# Interface mutations in a minibinder against a bacterial inosine-5'-monophosphate dehydrogenase

A phenylalanine near the C-terminus of the target sequence offered a broad aromatic surface at one end of the site, a helical turn away from an arginine. From there, a largely nonpolar stretch ran to a histidine-bearing loop. The target was a bacterial inosine-5'-monophosphate dehydrogenase, possibly a single domain of it, and the binder was a helical protein of 66 residues.

Target sequence: MQSTTVKDWMKDLVVFINPDATVTEGLALMRHRYSDSLIIEKTSDNAAYGIVTSIDISDKIVAQGKNPAETKMRELMVSPVITVPLNMVIGECADLMLKHHIHHLPVADNSGNIVGMISSSDFLVVAEAMGTNFKERSLH

Starting binder sequence: SSISFADLEAMSDEELEEDMDEIIDELKAAMRDPDADEEEISYLIYVLIQFILAYQERMQERAEQQ

In silico complex, binder last:
Amino acid sequence: MQSTTVKDWMKDLVVFINPDATVTEGLALMRHRYSDSLIIEKTSDNAAYGIVTSIDISDKIVAQGKNPAETKMRELMVSPVITVPLNMVIGECADLMLKHHIHHLPVADNSGNIVGMISSSDFLVVAEAMGTNFKERSLH
Amino acid sequence: SSISFADLEAMSDEELEEDMDEIIDELKAAMRDPDADEEEISYLIYVLIQFILAYQERMQERAEQQ
């Protein structure tokens, strides 16, 4: 049976970073872990997770001429993060992404722990593999 | 051809595949374009997901029919 839920489509490698880390440290971590998003950890002062994407950094830091070495992740994160449960069907997930204009959805378990991520790059990878198969068949 | 929200069930395999290739190309272009509208990117992702799900359903149905 083909998978139709968030659990079946998510990546279970989630990259976390401290809200007081610099944007430079965030960029290095994204590069090292091959991730275009970071989950900003909860702290005693901030009880909600946040999220930062590589597009956020490009738009908020690079395009605005800010110094990433002097800017903290908490300054550009979106918090609280919108999450989805493991058992949500992918169609509902797509509706949420469209409604909120978001491309990265962290996945939370029943305890609120972040256990995975669904992102636009995951869907694009799947679609590119399917598209490669289409082109291969068409050309032959 | 331009992407339309037609009845996906009515599309031929060739139509679905061709439209999916166009969506992939448009999405990749939009993701590289610094001026691209985030709402447009979100819409393209949504449409792409719908096409992926429709294609997977067809493949599952064919595998179950013997």

All structures and effects were computed predictions, and none was confirmed by experiment. Below, target residues are labelled as such, and all others belong to the binder.

The starting design engaged the target through helices 2 and 3. Helix 3 laid I45, Y46, L48, I49 and I52 along the nonpolar stretch, while helix 2 supplied M20, I24 and salt bridges from E17 and K28. Each candidate was made from, and compared with, the best design so far.

## Y46→H + Q50→P

Y46→H + Q50→P reduced predicted binding. Y46 had rested against target A94 and L98, while Q50 only grazed target A94. The candidate could not be placed reliably, leaving its contacts unknown. Histidine offers less nonpolar surface than tyrosine, and proline could have distorted helix 3.

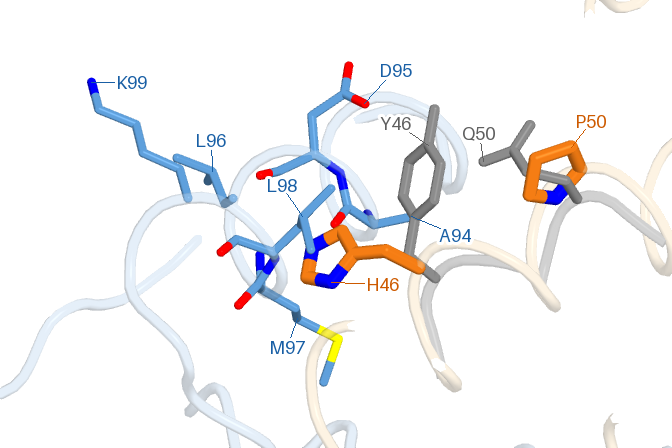
Y46→H + Q50→P overlaid on the earlier pose near target A94 and L98, with old side chains gray, new ones orange and target residues blue. In every panel, a dashed line is a polar contact in that particular model; the text goes by what most predictions agree on, which may be fewer bonds.

## D21→E + E38→M + I49→L + Y55→Q

The modelled interaction got weaker with D21→E + E38→M + I49→L + Y55→Q. I49 had contacted target A94 and F123, and Y55 had covered target M130 and F134. D21 had been peripheral, and E38 had sat near the like-charged target D59. No dependable pose emerged, but altered packing may have outweighed any relief of that repulsion.

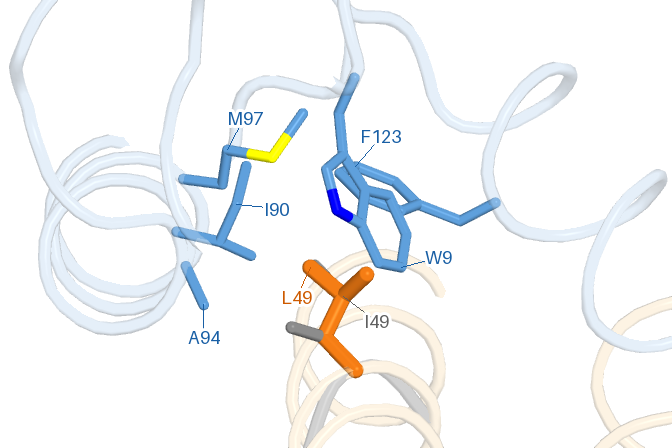
I49→L superimposed on the earlier pose, among target W9, I90, A94 and F123.

## E17→L + Y46→R

E17→L + Y46→R was expected to hurt binding. It removed the salt bridge from E17 to target R137 and put a charge where Y46 had met target A94 and L98. Arginine seemed a poor match for that nonpolar patch, although the new pose was uncertain and the effects could not be separated.

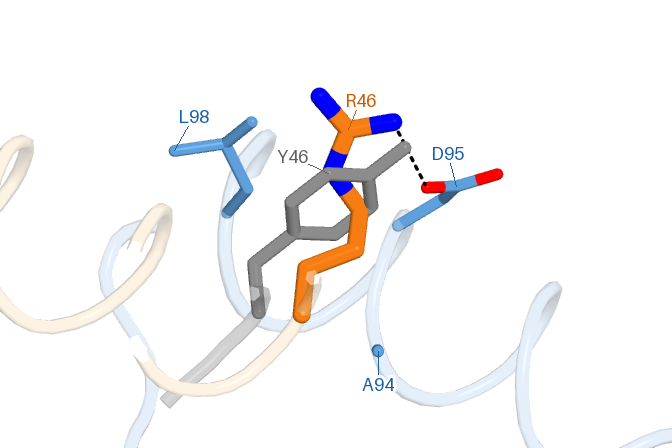
Y46→R beside target A94, D95 and L98.

## E17→S + K28→N + L48→Y + L53→A

Predicted binding was reduced by E17→S + K28→N + L48→Y + L53→A. The neutral replacements on helix 2 could not keep the salt bridges to target R137 and E128. On helix 3, tyrosine added bulk where L48 had met target L124 and A127, and alanine shortened the side chain that had reached target I90. Without a trustworthy pose, any of these remained a possible cause.

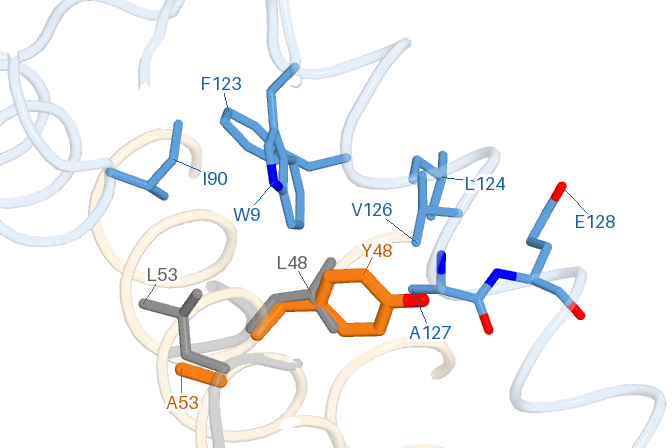
L48→Y + L53→A overlaid on the earlier pose, with target I90, L124 and A127.

## E17→R + S42→W + I52→V + Q56→R

Together, E17→R + S42→W + I52→V + Q56→R weakened the modelled interaction. S42 had hydrogen-bonded to target H103, I52 had nestled among target W9, V126, A127 and M130, and Q56 had brushed target W9. The new arrangement was unresolved. Plausible costs included the lost serine hydroxyl, looser packing by valine and repulsion between R17 and target R137.

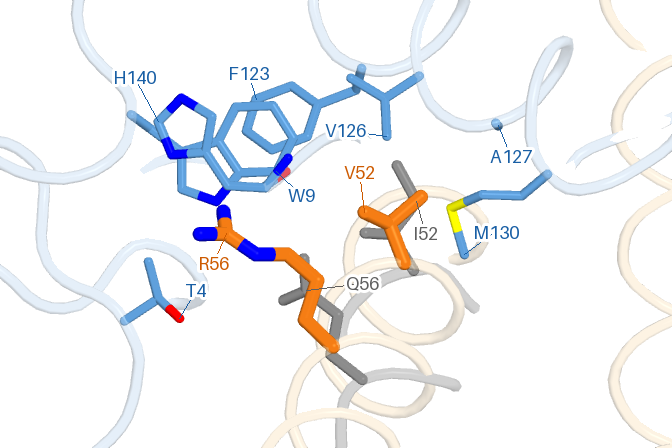
I52→V + Q56→R with target T4, W9, V126 and M130.

## L27→K + L48→F

With L27→K + L48→F, predicted binding was reduced. L27 had made only glancing contact with target L124, whereas L48 had leaned on target L124 and A127. The candidate's position was uncertain, but the aromatic ring may have fitted poorly, or lysine may have brought charge too close to a nonpolar surface.

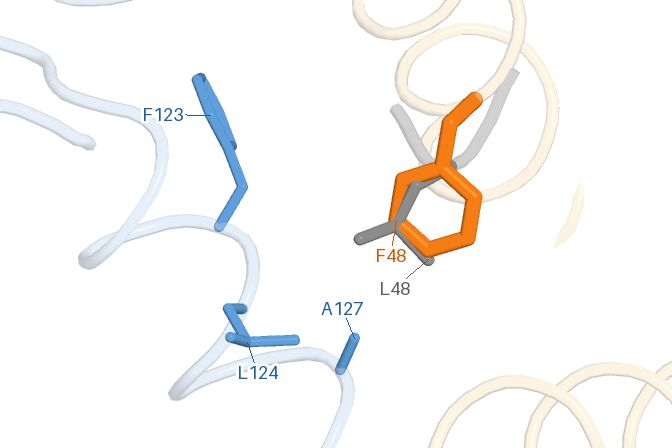
L48→F laid onto the earlier pose beside target F123, L124 and A127.

## L27→F + S42→K + Y46→W + Q60→S

The combination L27→F + S42→K + Y46→W + Q60→S was expected to hurt. L27 and Q60 had scarcely reached the target. The larger side chains replacing S42, at target H103, and Y46, at target A94 and L98, were therefore likelier causes, though no reliable structure was available to support this.

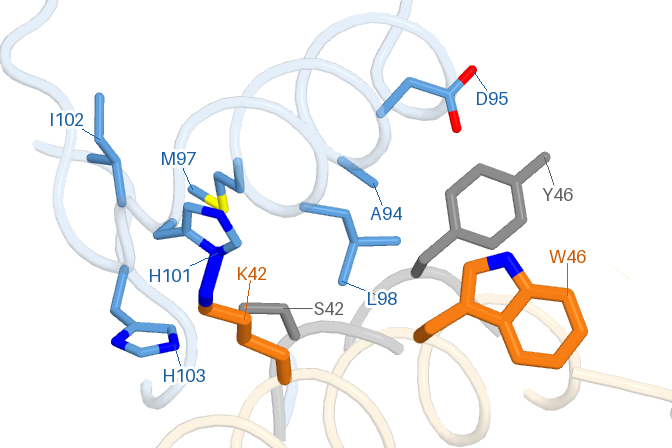
S42→K + Y46→W near target A94, L98, H101 and H103.

## I24→Y + Y46→R

I24→Y + Y46→R gave a weaker modelled interaction. I24 had fitted against target A127 and E128, where tyrosine might have been too large. Arginine again replaced the ring lying on target A94 and L98, but with an accompanying mutation and an unsettled pose, its share of the loss was unclear.

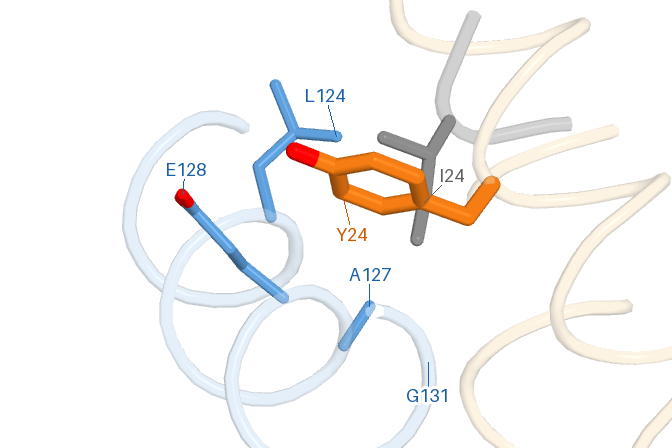
I24→Y with target L124, A127, E128 and G131.

## E17→F + E39→Q + I49→D + I52→M

E17→F + E39→Q + I49→D + I52→M reduced predicted binding. Aspartate introduced a charge where I49 had met target A94 and F123, and burying an unpaired carboxylate is generally costly. The side chains facing target R137 (E17), H101 (E39) and W9 (I52) changed as well, and the new contacts could not be established.

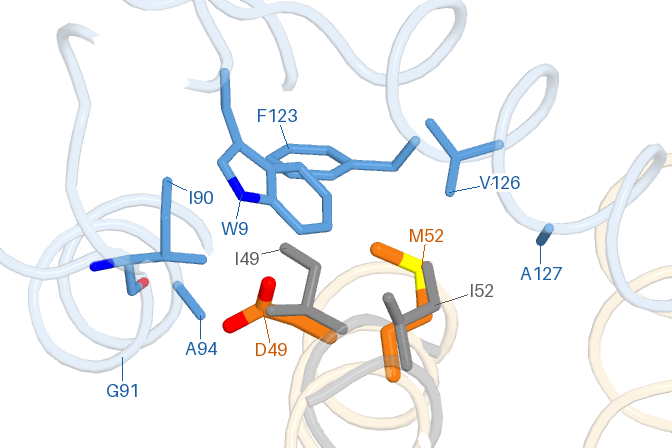
I49→D + I52→M superimposed on the earlier pose, with target W9, A94, F123 and V126.

## E17→L + D21→E

Predicted binding was essentially unchanged by E17→L + D21→E. E17 had touched target F134 and paired with target R137, while D21 had skimmed target G131, F134 and K135. Nonpolar contact from leucine might have offset the lost salt bridge, but the pose was too uncertain to tell. The starting sequence remained the best design so far.

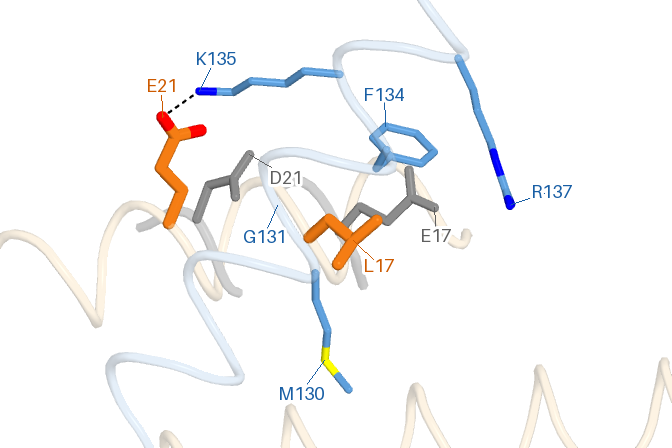
E17→L + D21→E near target G131, F134, K135 and R137.

## E17→I + I45→V

E17→I + I45→V improved predicted binding, and the candidate became the best design so far. I17 gave up the salt bridge to target R137 and lay against target G131 and F134. V45 kept contact with target S120 but no longer reached target H103.

Nearby, D13 and E14 came against target F134, while M20 shifted from target M130 and F134 to target A127. A nonpolar residue may have suited the aromatic surface, but leucine at 17 had brought no gain alongside D21→E, so the smaller residue at 45 may have mattered as much.

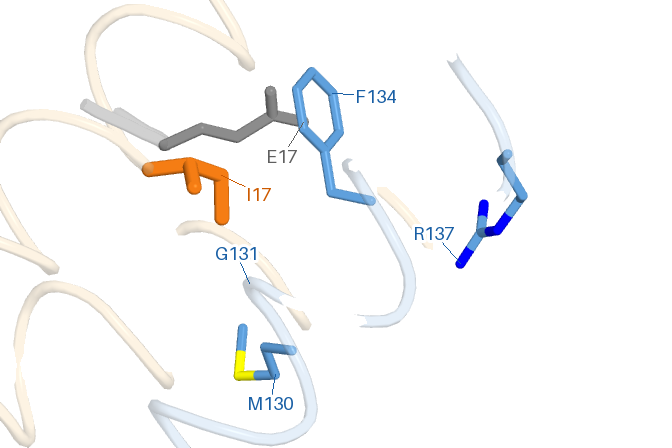
E17→I beside target M130, G131, F134 and R137.

## Y46→D

The modelled interaction got much weaker with Y46→D alone. In the best design so far, Y46 had spanned target A94, D95 and L98. The candidate had no well-defined pose, but aspartate probably both removed that packing and repelled target D95. A need for the tyrosine ring would also fit the earlier losses involving this position.

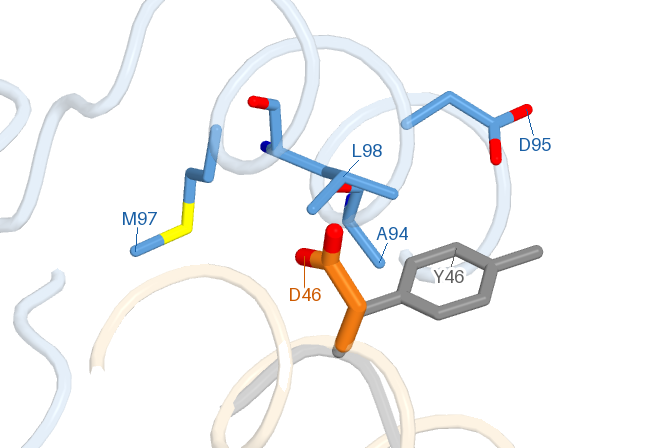
Y46→D overlaid on the earlier pose, with target A94, D95, M97 and L98.

## I17→N + E38→R + V45→L + Y46→L

I17→N + E38→R + V45→L + Y46→L was expected to hurt greatly. It put a polar group where I17 had met target F134, restored bulk beside target S120 and removed the ring over target A94, D95 and L98. E38 had only brushed target H101 and H103. The candidate's placement was unreliable, and several costs may have added up.

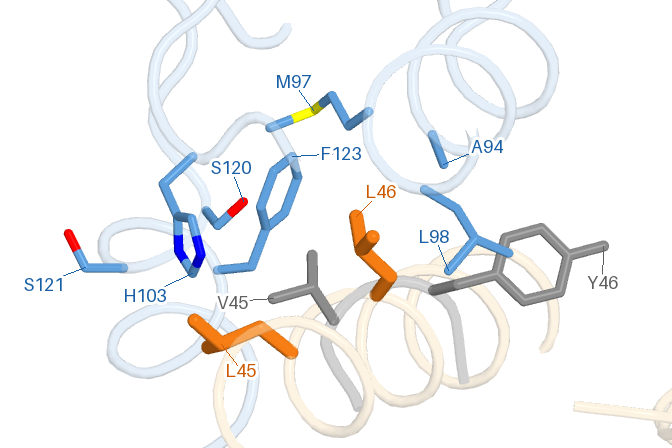
V45→L + Y46→L among target A94, L98, S120 and F123.

## I41→P

On its own, I41→P reduced predicted binding. Isoleucine had pressed against target H103, which proline hardly reached, although M20 regained contact with target M130. The loss probably reflected poorer packing at the histidine, perhaps with backbone strain early in helix 3.

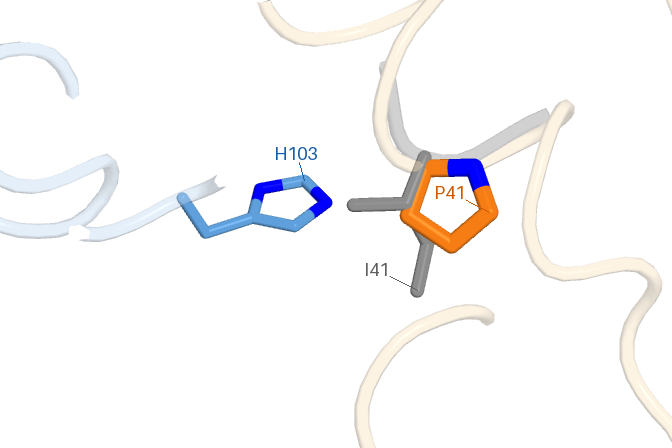
I41→P next to target H103.

## V45→S

V45→S made the modelled interaction much stronger and was carried forward. Valine had simply rested against target S120, whereas serine hydrogen-bonded to it and also contacted target F123. A small hydroxyl-bearing side chain apparently suited this polar spot within the nonpolar stretch.

The surrounding interface adjusted too. M20, A36 and S42 gained contacts with target M130, I55 and H101, respectively, while S42, I52 and L53 lost those with target L98, F123 and I90.

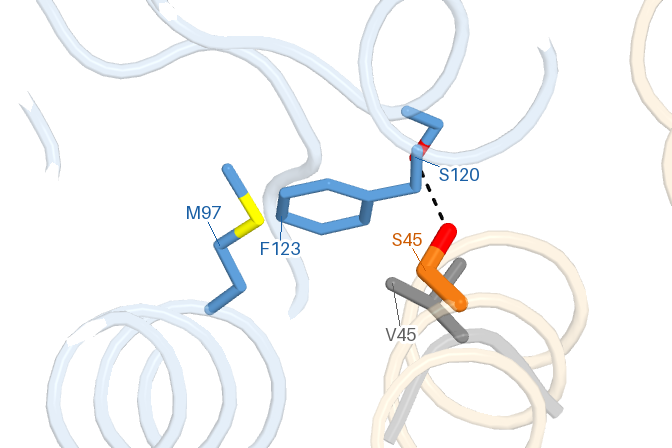
V45→S with target M97, S120 and F123.

## E14→D + K28→R

Predicted binding was sharply reduced by E14→D + K28→R, although both mutations preserved charge. The shorter D14 lost the contact E14 had made with target F134. R28 kept the salt bridge to target E128 but lacked lysine's packing against target L124. D13, I17 and M20 also lost contacts, suggesting that helix 2 sat less snugly as a whole.

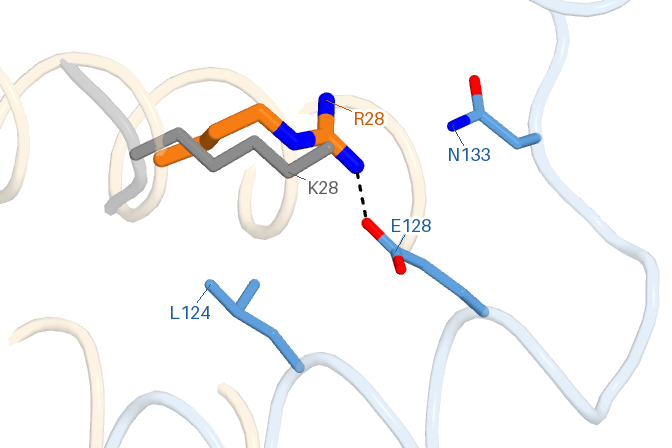
K28→R near target L124, E128 and N133.

## I17→L + I49→V + Y55→A + R62→E

I17→L + I49→V + Y55→A + R62→E was expected to help, and all four mutations entered the best design so far. L17 kept target G131 and F134 and added target K135. V49 retained target I90, A94 and F123 but lost target W9. A55 touched target M130 and F134, where tyrosine had by then reached only the methionine.

R62 had made no lasting contact, whereas E62 formed a salt bridge with target R137. D13 also paired with that arginine, and L16 and R58 closed around target F134, although I52 lost target M130 and M20 lost target A127. Removing the tyrosine may have made room while the charge reversal added attraction, but no mutation was isolated.

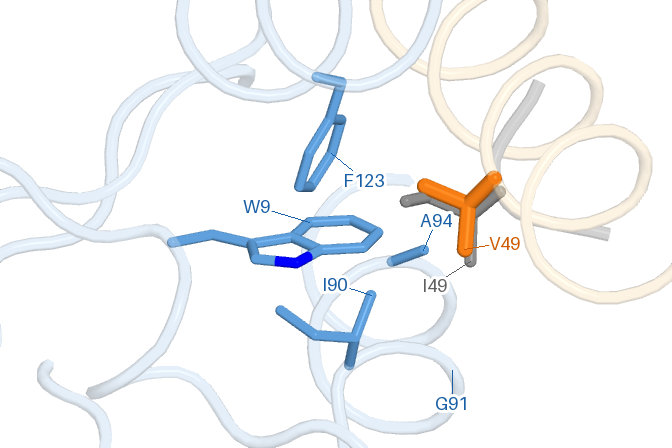
I49→V among target W9, I90, A94 and F123.

## I24→L + E38→D + A55→R + E62→D

With I24→L + E38→D + A55→R + E62→D, the modelled interaction got far weaker. L24 lost target L124, and D38 kept the hydrogen bond to target H103 but approached the like-charged target D56. R55 still touched target M130 and F134. Neither the shorter D62 nor D13 paired with target R137, and L16 left target F134. Disruption at that end of the site was a plausible cause, though it could not be assigned to one mutation.

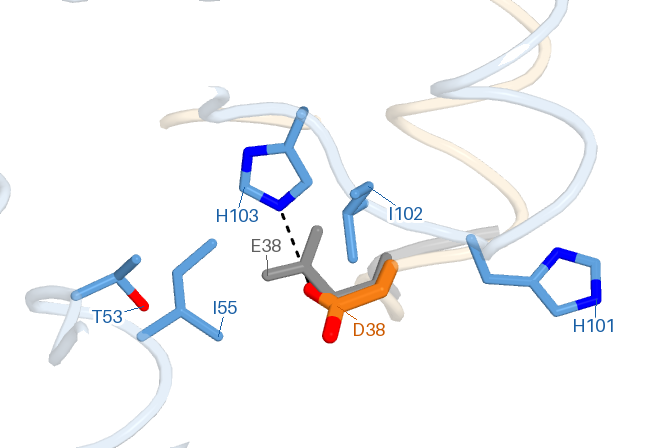
E38→D with target T53, I55, H101 and H103.

## E38→D

E38→D alone left predicted binding about the same and was not kept. D38 preserved the hydrogen bond to target H103, exchanged packing against target I55 for packing against that histidine, and lay near target D56. P34 and A36 lost their contacts with target S58 and I55. This tolerance suggested that the preceding large loss depended on the other mutations.

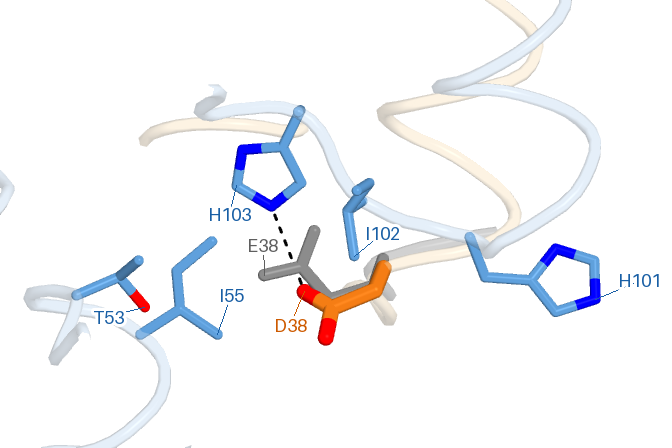
E38→D beside target I55, H101, I102 and H103.

## The resulting design and what the target favored

The best design overall carried E17→L + I45→S + I49→V + Y55→A + R62→E relative to the start. Its predicted binding was greatly improved, and its interface was modelled with confidence.

Final binder sequence: SSISFADLEAMSDEELLEDMDEIIDELKAAMRDPDADEEEISYLSYVLVQFILAAQERMQEEAEQQ

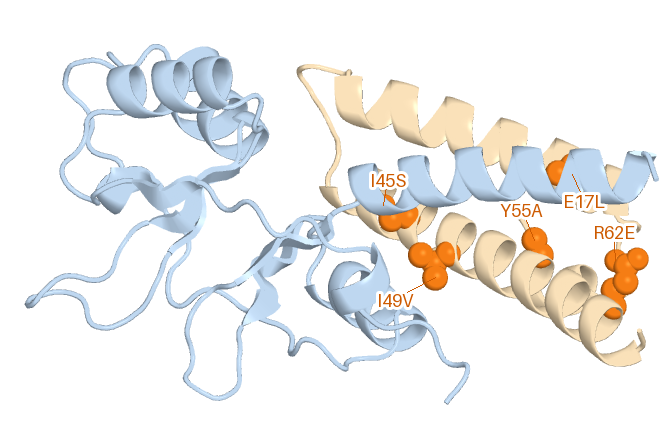
The whole final complex, with the target pale blue, the binder pale orange and side chains that differ from the start as orange spheres.

The predictions favored a nonpolar core with a well-placed polar residue. The clearest evidence, from single mutations, supported serine at 45 to hydrogen-bond with target S120, tyrosine at 46 over target A94, D95 and L98, and isoleucine rather than proline at 41 against target H103. Aliphatic residues at 24, 48, 49 and 52 covered the surface around target F123, L124 and A127. Position 38 accepted either acidic residue.

Combined mutations suggested, less directly, that target F134 was best surrounded by an aliphatic residue at 17 and a small one at 55. They also favored glutamate at 62, joining D13 at target R137, and lysine at 28, meeting both target L124 and E128.

The predictions argued against replacing Y46, especially with an acid. More tentatively, they disfavored charge at 49, aromatic bulk at 24 or 48, and same-charge swaps at 14, 28 and 62, where side-chain length and shape appeared to matter alongside charge.